Engineer: This site asks an antibody to cover exposed aromatic and aliphatic side chains on beta strands while satisfying the polar, charged loops beside them. The target is an SHSP domain-containing protein from Clostridium.

Target: MKENLLDLNKLNKNKNPIINIVDKDKFYDIYIFLQDLTKEEILIKYVNNFLVLNLSLKSKENLLYKFKRIFYLKNVDIDRVQNSVHANLVYIKIPKGS

Starting Fv, numbered sequentially along each chain: VH: EVQLVQSGAEVKKPGSSVKVSCKASGGFKDPPVISWVRQAPGQGLEWMGGILVRIGRTNYAQKFQGRVTITADESTSTAYMELSSLRSEDTAVYYCARHDLDKNDGVTSWGQGTLVTVSS VL: NFMLTQPHSVSESPGKTVTISCTRSSGSIGSGTIYWYQQRPGSAPTTVIYRNDKRPSGVPDRFSGSIDSSSNSASLTISGLKTEDEADYYCQSSDFARVLWVFGGGTKLTVL

Backbone model:
Amino acid sequence: MKENLLDLNKLNKNKNPIINIVDKDKFYDIYIFLQDLTKEEILIKYVNNFLVLNLSLKSKENLLYKFKRIFYLKNVDIDRVQNSVHANLVYIKIPKGS
Amino acid sequence: EVQLVQSGAEVKKPGSSVKVSCKASGGFKDPPVISWVRQAPGQGLEWMGGILVRIGRTNYAQKFQGRVTITADESTSTAYMELSSLRSEDTAVYYCARHDLDKNDGVTSWGQGTLVTVSS
Amino acid sequence: NFMLTQPHSVSESPGKTVTISCTRSSGSIGSGTIYWYQQRPGSAPTTVIYRNDKRPSGVPDRFSGSIDSSSNSASLTISGLKTEDEADYYCQSSDFARVLWVFGGGTKLTVL
């Protein structure tokens, strides 16, 4: 159950991606800090003003971790979303519509 | 093509502070990561710290923690580095350098450098 | 954290090939993104290799970069050396998530 209190807290912090969203005039900027995980797959869907972000991330030991996050973002132009991967940082640029 | 234009050379007394600016001619529309790097006469490049501008995330080299502050102003597309408690060994050329996160080429852009001389 | 070690100097004749190494002291060389900079006296550095092995527009194809995981190092190779290649060369590892740069000590290239 409780193997090590300090180890559990470190594991949770190190494995959960930290996500920052900045709402700019013509874009949403999303920063995803993967910590010690690497990106395996990013799936982005937009339904009824909800951005659904599905992340498949892999550890050094080749263990797969899946994370799902949902954000209420108005006026997303889903067809023009771009992303770039910089090792353990993922940047997603989400243009707004008219 | 992004150009970085830094503020002019400064002569400072020991114990004072200096604040060097770095203006991006292309603006901060592309999300920049800006680092400050110095080079003392005859020495190599020394990283001081950097900022992920859009979210204000900073990190500093341990050597400079407590003496350096890096900030950015998106409205003027300008980054700043302030170094306090100046000593003679802080005499150096100070560079800003930039990466843009949304650009595939990822080429580092360098400012022209700012000479800071610390003398009595 | 870690250090990047470069030879202090290298020299070679025009037309020959030189390789400048950049060895990481701890952790994997692949954990960061490697850049190589050229600096001539009195000038700001310029990028000759970005993202491990890519050349910016305007950099001759005789400049190449590589990563060797087994030796935990990066390398800059300059073939067909010209006298204009005489400069200081720095490797740098970038960790974008941590906003952390590490520079190698620099290598003075002399073209005899």

Analyst: Every structure and binding change here is a computational prediction, not a measurement. Initially, heavy-chain Leu52 and Ile55 lie against target Tyr31 and Phe33, while heavy-chain Leu101 and light-chain Phe96 meet target His86 and Leu89.

Engineer: How does heavy-chain p.Val33Ile/light-chain p.Ser31Trp change binding?

Analyst: It boosts predicted binding and becomes the baseline. Neither original residue has a steady target contact. Now heavy-chain Ile33 in CDR-H1 grazes target Leu89, and light-chain Trp31 in CDR-L1 rests against target Lys60. Light-chain Ala97 gains a backbone hydrogen bond to target Asn88, while heavy-chain Arg54 loses its packing, and Glu74 its salt bridge, with target Lys24. The larger side chains may bury more surface, but their contributions cannot be separated.

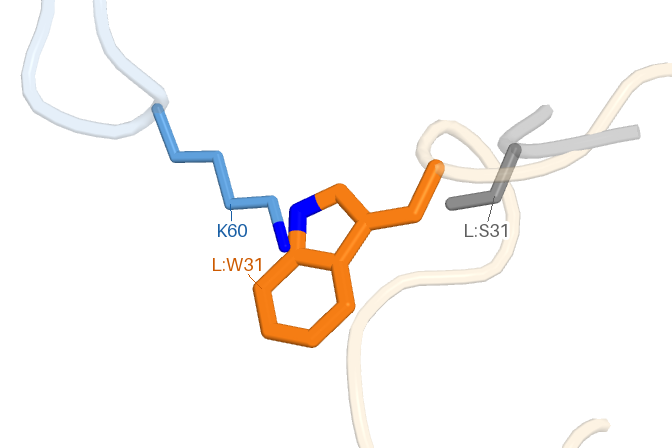
Light-chain p.Ser31Trp beside target Lys60, with the old side chain gray, the new one orange and the target blue. Here and below, any dashes link polar atoms that lie close in one sampled model; some don't hold up in repeat predictions, and the text doesn't count them.

Engineer: Can the heavy-chain p.Ile55Asn/p.Leu101Thr mutant out-bind the baseline?

Analyst: No, it is predicted to fall far short. In the baseline, Ile55 in CDR-H2 covers target Tyr31 and Phe33. Leu101 in CDR-H3 nestles among target Tyr31, His86, Leu89 and Tyr91, with backbone hydrogen bonds to Ser84 and His86. The mutant has no reliable placement; polar replacements probably suit this largely hydrophobic surface poorly, though either could be responsible.

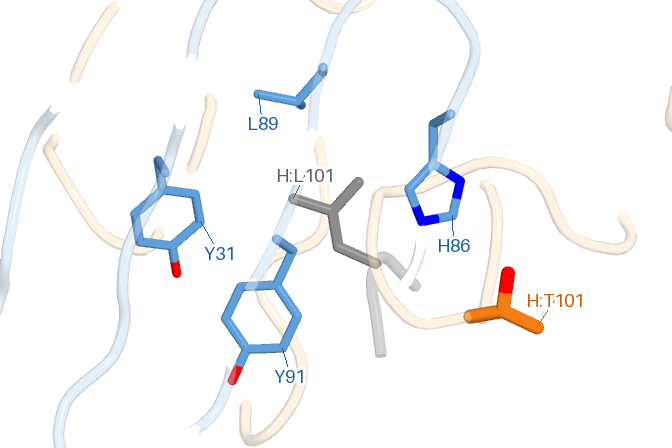
Heavy-chain p.Leu101Thr overlaid on the earlier pose, with target Tyr31, His86, Leu89 and Tyr91.

Engineer: Is light-chain p.Ala97Ser an upgrade?

Analyst: Yes, a predicted upgrade, and it carries forward. This CDR-L3 residue gives up packing against target Phe33, keeps its Asn88 contacts and gains a hydrogen bond to the backbone of target Gln35. Light-chain Arg98 also settles against Gln35. The small hydroxyl seems well suited to this loop's available backbone.

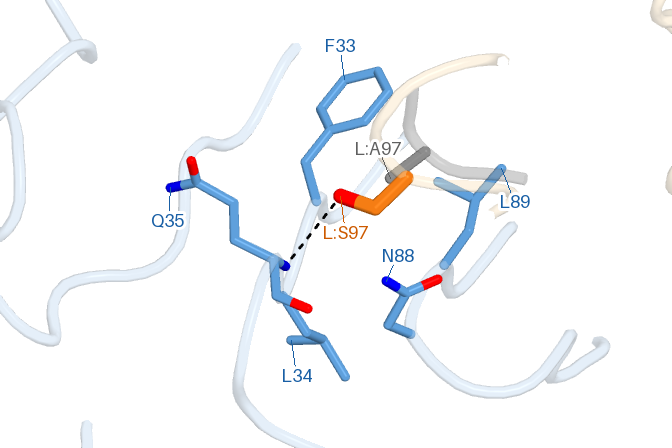
Light-chain p.Ala97Ser near target Phe33, Gln35 and Asn88.

Engineer: What does heavy-chain p.Asp30Ser do to binding?

Analyst: It leaves modelled binding about as is, so the baseline stays. Neither side chain at this CDR-H1 position steadily touches the target. Light-chain Ser97 gains a hydrogen bond to the backbone of target Asn88, without evident benefit.

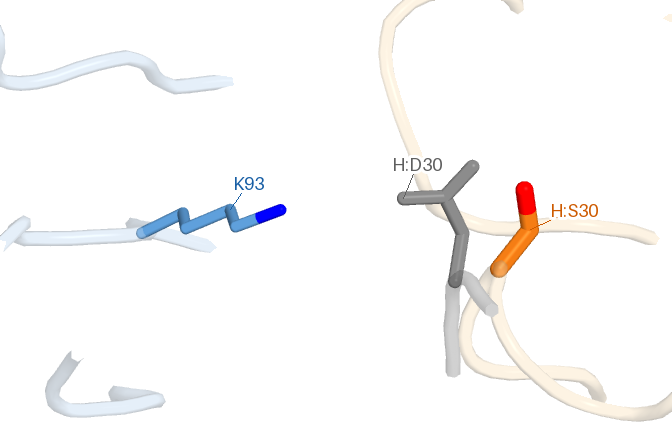
Heavy-chain p.Asp30Ser with target Lys93.

Engineer: Can heavy-chain p.Ile55Trp/light-chain p.Phe96Leu beat the baseline?

Analyst: No, its computed binding falls far short. Heavy-chain Ile55 fits against target Asn20, Tyr31 and Phe33, and light-chain Phe96 in CDR-L3 against target His86 and Leu89. No dependable complex emerges after the swap. Tryptophan may crowd its patch, leucine may cover less than the ring does, or both.

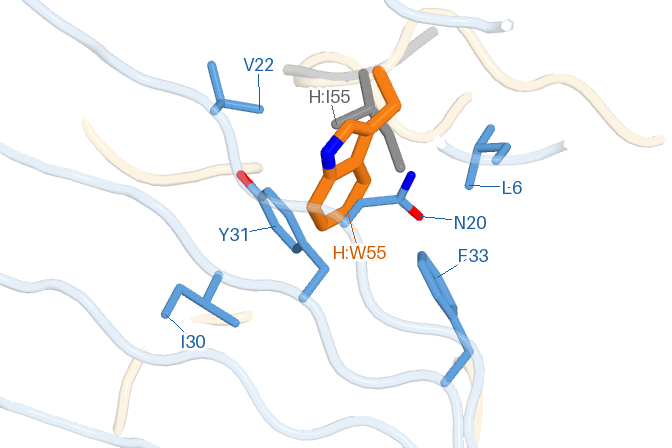
Heavy-chain p.Ile55Trp overlaid on the earlier pose, near target Asn20, Tyr31 and Phe33.

Engineer: Is light-chain p.Phe96Gln an upgrade?

Analyst: No, a large predicted downgrade. The ring lying against target His86 and Leu89 gives way to a flexible polar amide, and the binding orientation becomes uncertain. This lone mutation suggests that the ring's packing matters.

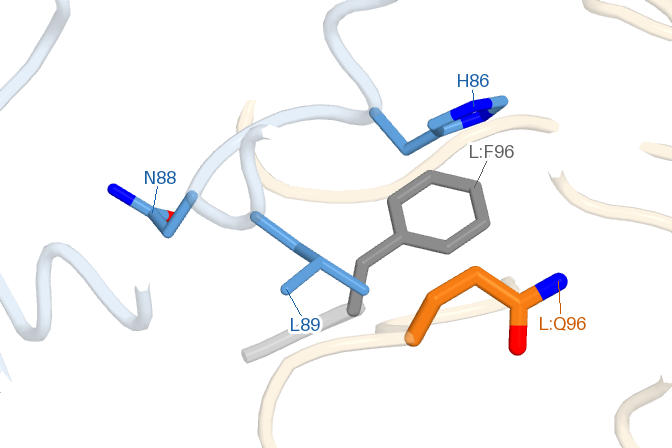
Light-chain p.Phe96Gln with target His86, Asn88 and Leu89.

Engineer: Briefly, how does heavy-chain p.Asn104Pro affect binding?

Analyst: Predicted binding is essentially unchanged, and the mutation is not kept. Neither residue makes a lasting target contact. Proline restricts the backbone, which this part of CDR-H3 apparently tolerates.

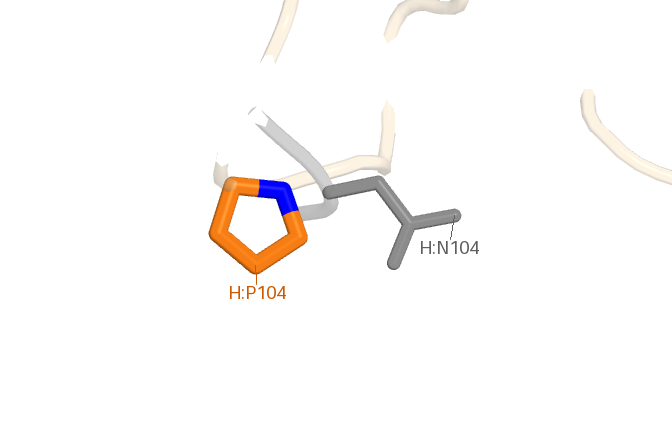
Heavy-chain p.Asn104Pro, with no target residue close enough to draw.

Engineer: Can heavy-chain p.Asp30Ser/heavy-chain p.Asn104Pro/light-chain p.Thr33Leu out-bind the baseline?

Analyst: Yes, it is predicted to, and all three mutations join the baseline. In CDR-L1, light-chain Thr33 only brushes target Ala87, whereas leucine packs against both His86 and Ala87. The mutated heavy-chain positions still lack steady contacts, and heavy-chain Arg54 loses its packing with target Val22. Since each heavy-chain mutation ties alone, leucine's longer nonpolar reach is a plausible explanation, but a combined effect remains possible.

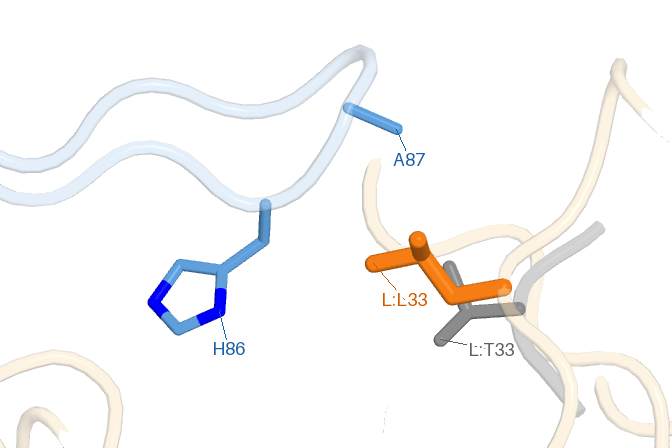
Light-chain p.Thr33Leu beside target His86 and Ala87.

Engineer: Is heavy-chain p.Leu52Trp an upgrade?

Analyst: No, a steep downgrade in the predictions. Leu52 in CDR-H2 sits against target Tyr31 and Phe33, and the mutant cannot be placed with confidence. The bulky indole probably exceeds the space that leucine fills.

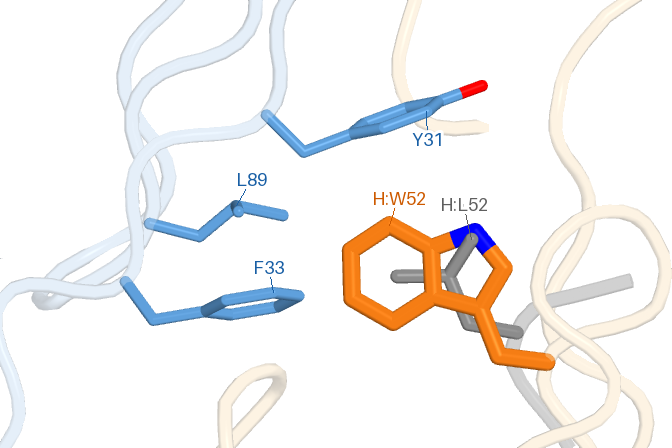
Heavy-chain p.Leu52Trp with target Tyr31, Phe33 and Leu89.

Engineer: How does light-chain p.Arg98Gly change binding?

Analyst: It sharply erodes predicted binding. Arg98 in CDR-L3 lies along target Gln35 and forms a salt bridge with target Asp36. Glycine can supply neither side-chain interaction and may also loosen the loop, which could explain why no convincing arrangement appears.

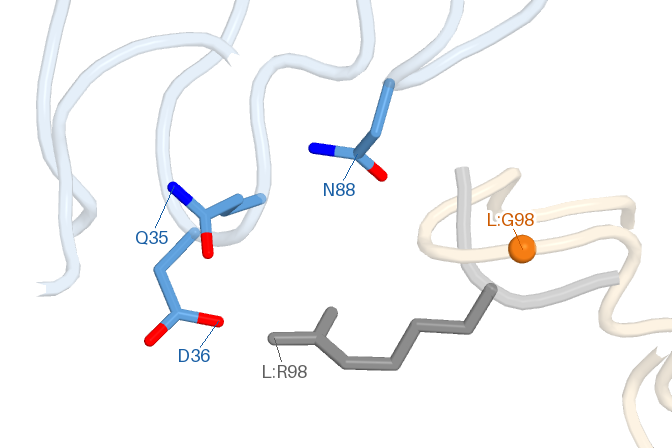
Light-chain p.Arg98Gly with target Gln35, Asp36 and Asn88.

Engineer: Can heavy-chain p.Ile55Leu/p.Leu101Thr outdo the baseline?

Analyst: No, it is expected to bind far worse, and its placement is unresolved. Leucine preserves the hydrophobic character facing target Asn20, Tyr31 and Phe33, but changes the branching. Threonine brings a shorter, polar side chain to the patch around target Leu89 and Tyr91. Both mutants containing it fare badly, though each also changes heavy-chain Ile55, so the cause stays open.

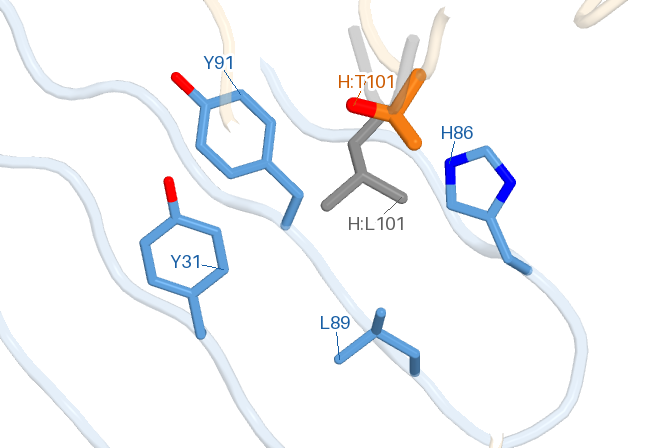
Heavy-chain p.Leu101Thr laid onto the earlier pose, among target Tyr31, His86, Leu89 and Tyr91.

Engineer: Is heavy-chain p.Arg57Phe/heavy-chain p.Asp100Asn/light-chain p.Asp95Asn an upgrade?

Analyst: No, a large computed downgrade. Heavy-chain Phe57 in CDR-H2 keeps arginine's contact with target Phe33 and adds Leu5. Heavy-chain position 100 still skims target His86, and light-chain position 95 still hydrogen-bonds to target Asn88. Heavy-chain Arg54 regains target Val22, while light-chain Arg98 loses its packing against target Gln35. These modest shifts do not explain the drop. Each mutation removes a charge, so electrostatics or loop support might be involved.

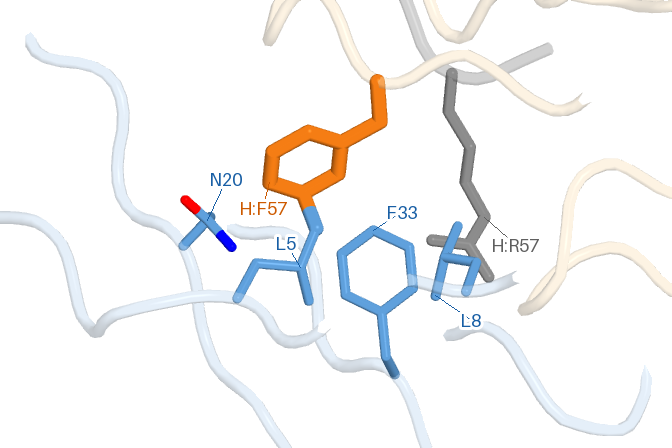
Heavy-chain p.Arg57Phe near target Leu5 and Phe33.

Engineer: What does light-chain p.Phe96Tyr do to binding?

Analyst: It leaves predicted binding roughly level, so phenylalanine stays. Tyrosine preserves the packing against target His86 and Leu89. Set beside the glutamine result, this suggests that the aromatic ring is useful and an added hydroxyl merely tolerated.

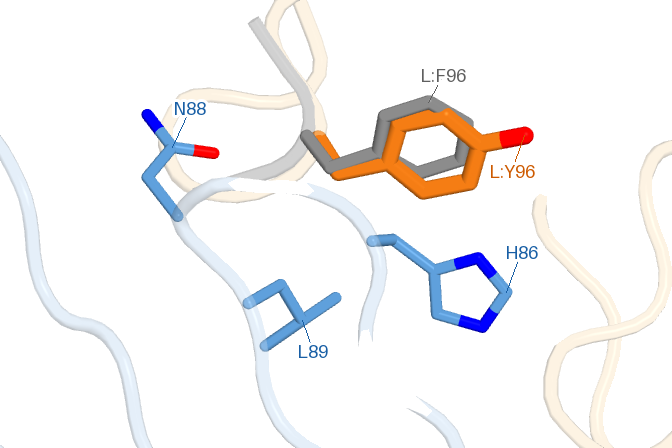
Light-chain p.Phe96Tyr with target His86, Asn88 and Leu89.

Engineer: Can heavy-chain p.Asp102Arg/light-chain p.Ser97Asn out-bind the baseline?

Analyst: No, modelled binding falls far short, with no trustworthy complex. Heavy-chain Asp102 in CDR-H3 leans on target Tyr91, and light-chain Ser97 hydrogen-bonds with target Gln35 and Asn88. Arginine reverses the charge and adds bulk, while asparagine may not fit serine's space; either could disrupt the interface.

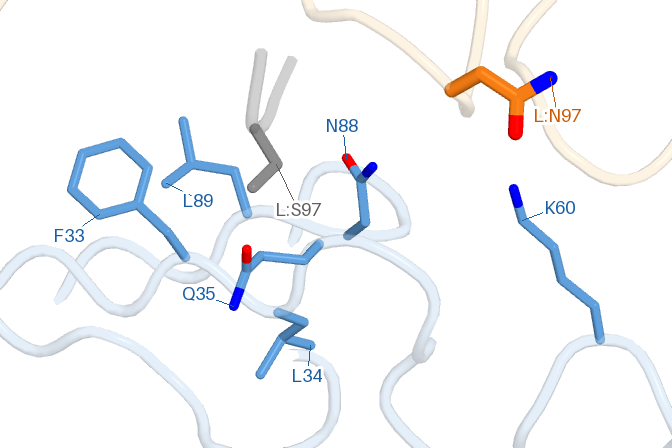
Light-chain p.Ser97Asn overlaid on the earlier pose, near target Gln35 and Asn88.

Engineer: Is heavy-chain p.Pro31Leu/heavy-chain p.Leu101Val/light-chain p.Ser97Pro an upgrade?

Analyst: No, a major predicted downgrade, without a settled orientation. Replacing heavy-chain Pro31, which touches target Tyr91, may relax CDR-H1. Valine has less reach than leucine toward target Tyr31 and Leu89. Light-chain Pro97 lacks serine's hydroxyl and backbone NH beside target Gln35 and Asn88. Any of these could contribute.

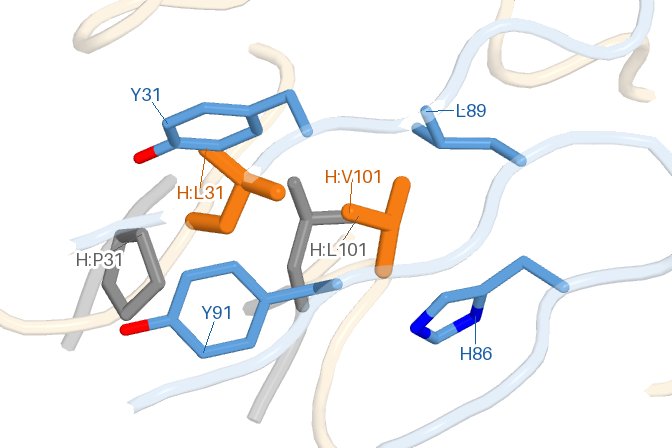
Heavy-chain p.Pro31Leu/p.Leu101Val overlaid on the earlier pose, with target Tyr31, His86, Leu89 and Tyr91.

Engineer: Which design comes out best overall?

Analyst: The one carrying heavy-chain p.Asp30Ser/p.Val33Ile/p.Asn104Pro and light-chain p.Ser31Trp/p.Thr33Leu/p.Ala97Ser. It is predicted to bind far better than the start, with a confidently modelled interface.

Final sequence: VH: EVQLVQSGAEVKKPGSSVKVSCKASGGFKSPPIISWVRQAPGQGLEWMGGILVRIGRTNYAQKFQGRVTITADESTSTAYMELSSLRSEDTAVYYCARHDLDKPDGVTSWGQGTLVTVSS VL: NFMLTQPHSVSESPGKTVTISCTRSSGSIGWGLIYWYQQRPGSAPTTVIYRNDKRPSGVPDRFSGSIDSSSNSASLTISGLKTEDEADYYCQSSDFSRVLWVFGGGTKLTVL

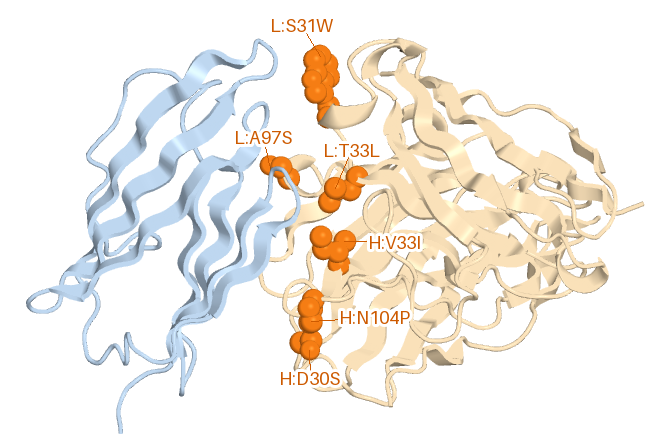
The final complex, with the target pale blue, the binder pale orange and the changed side chains as orange spheres.

Engineer: What does this target want from a binder?

Analyst: The predictions favor medium-sized aliphatic side chains on the strands: heavy-chain Leu52 and Ile55 over target Tyr31 and Phe33, and heavy-chain Leu101 among target Tyr31, His86, Leu89 and Tyr91. Light-chain position 96 suits phenylalanine or tyrosine.

At the loops, they favor small, hydrogen-bonding light-chain Ser97 by target Gln35 and Asn88, and positive light-chain Arg98 opposite target Asp36. Light-chain Trp31 and Leu33 extend the packing, though each arrives with other mutations.

They argue against tryptophan at heavy-chain 52, glutamine at light-chain 96 and glycine at light-chain 98. With less certainty, because the mutations come in groups, they also discourage shortening heavy-chain Leu101, replacing heavy-chain Ile55 or removing several interface charges at once.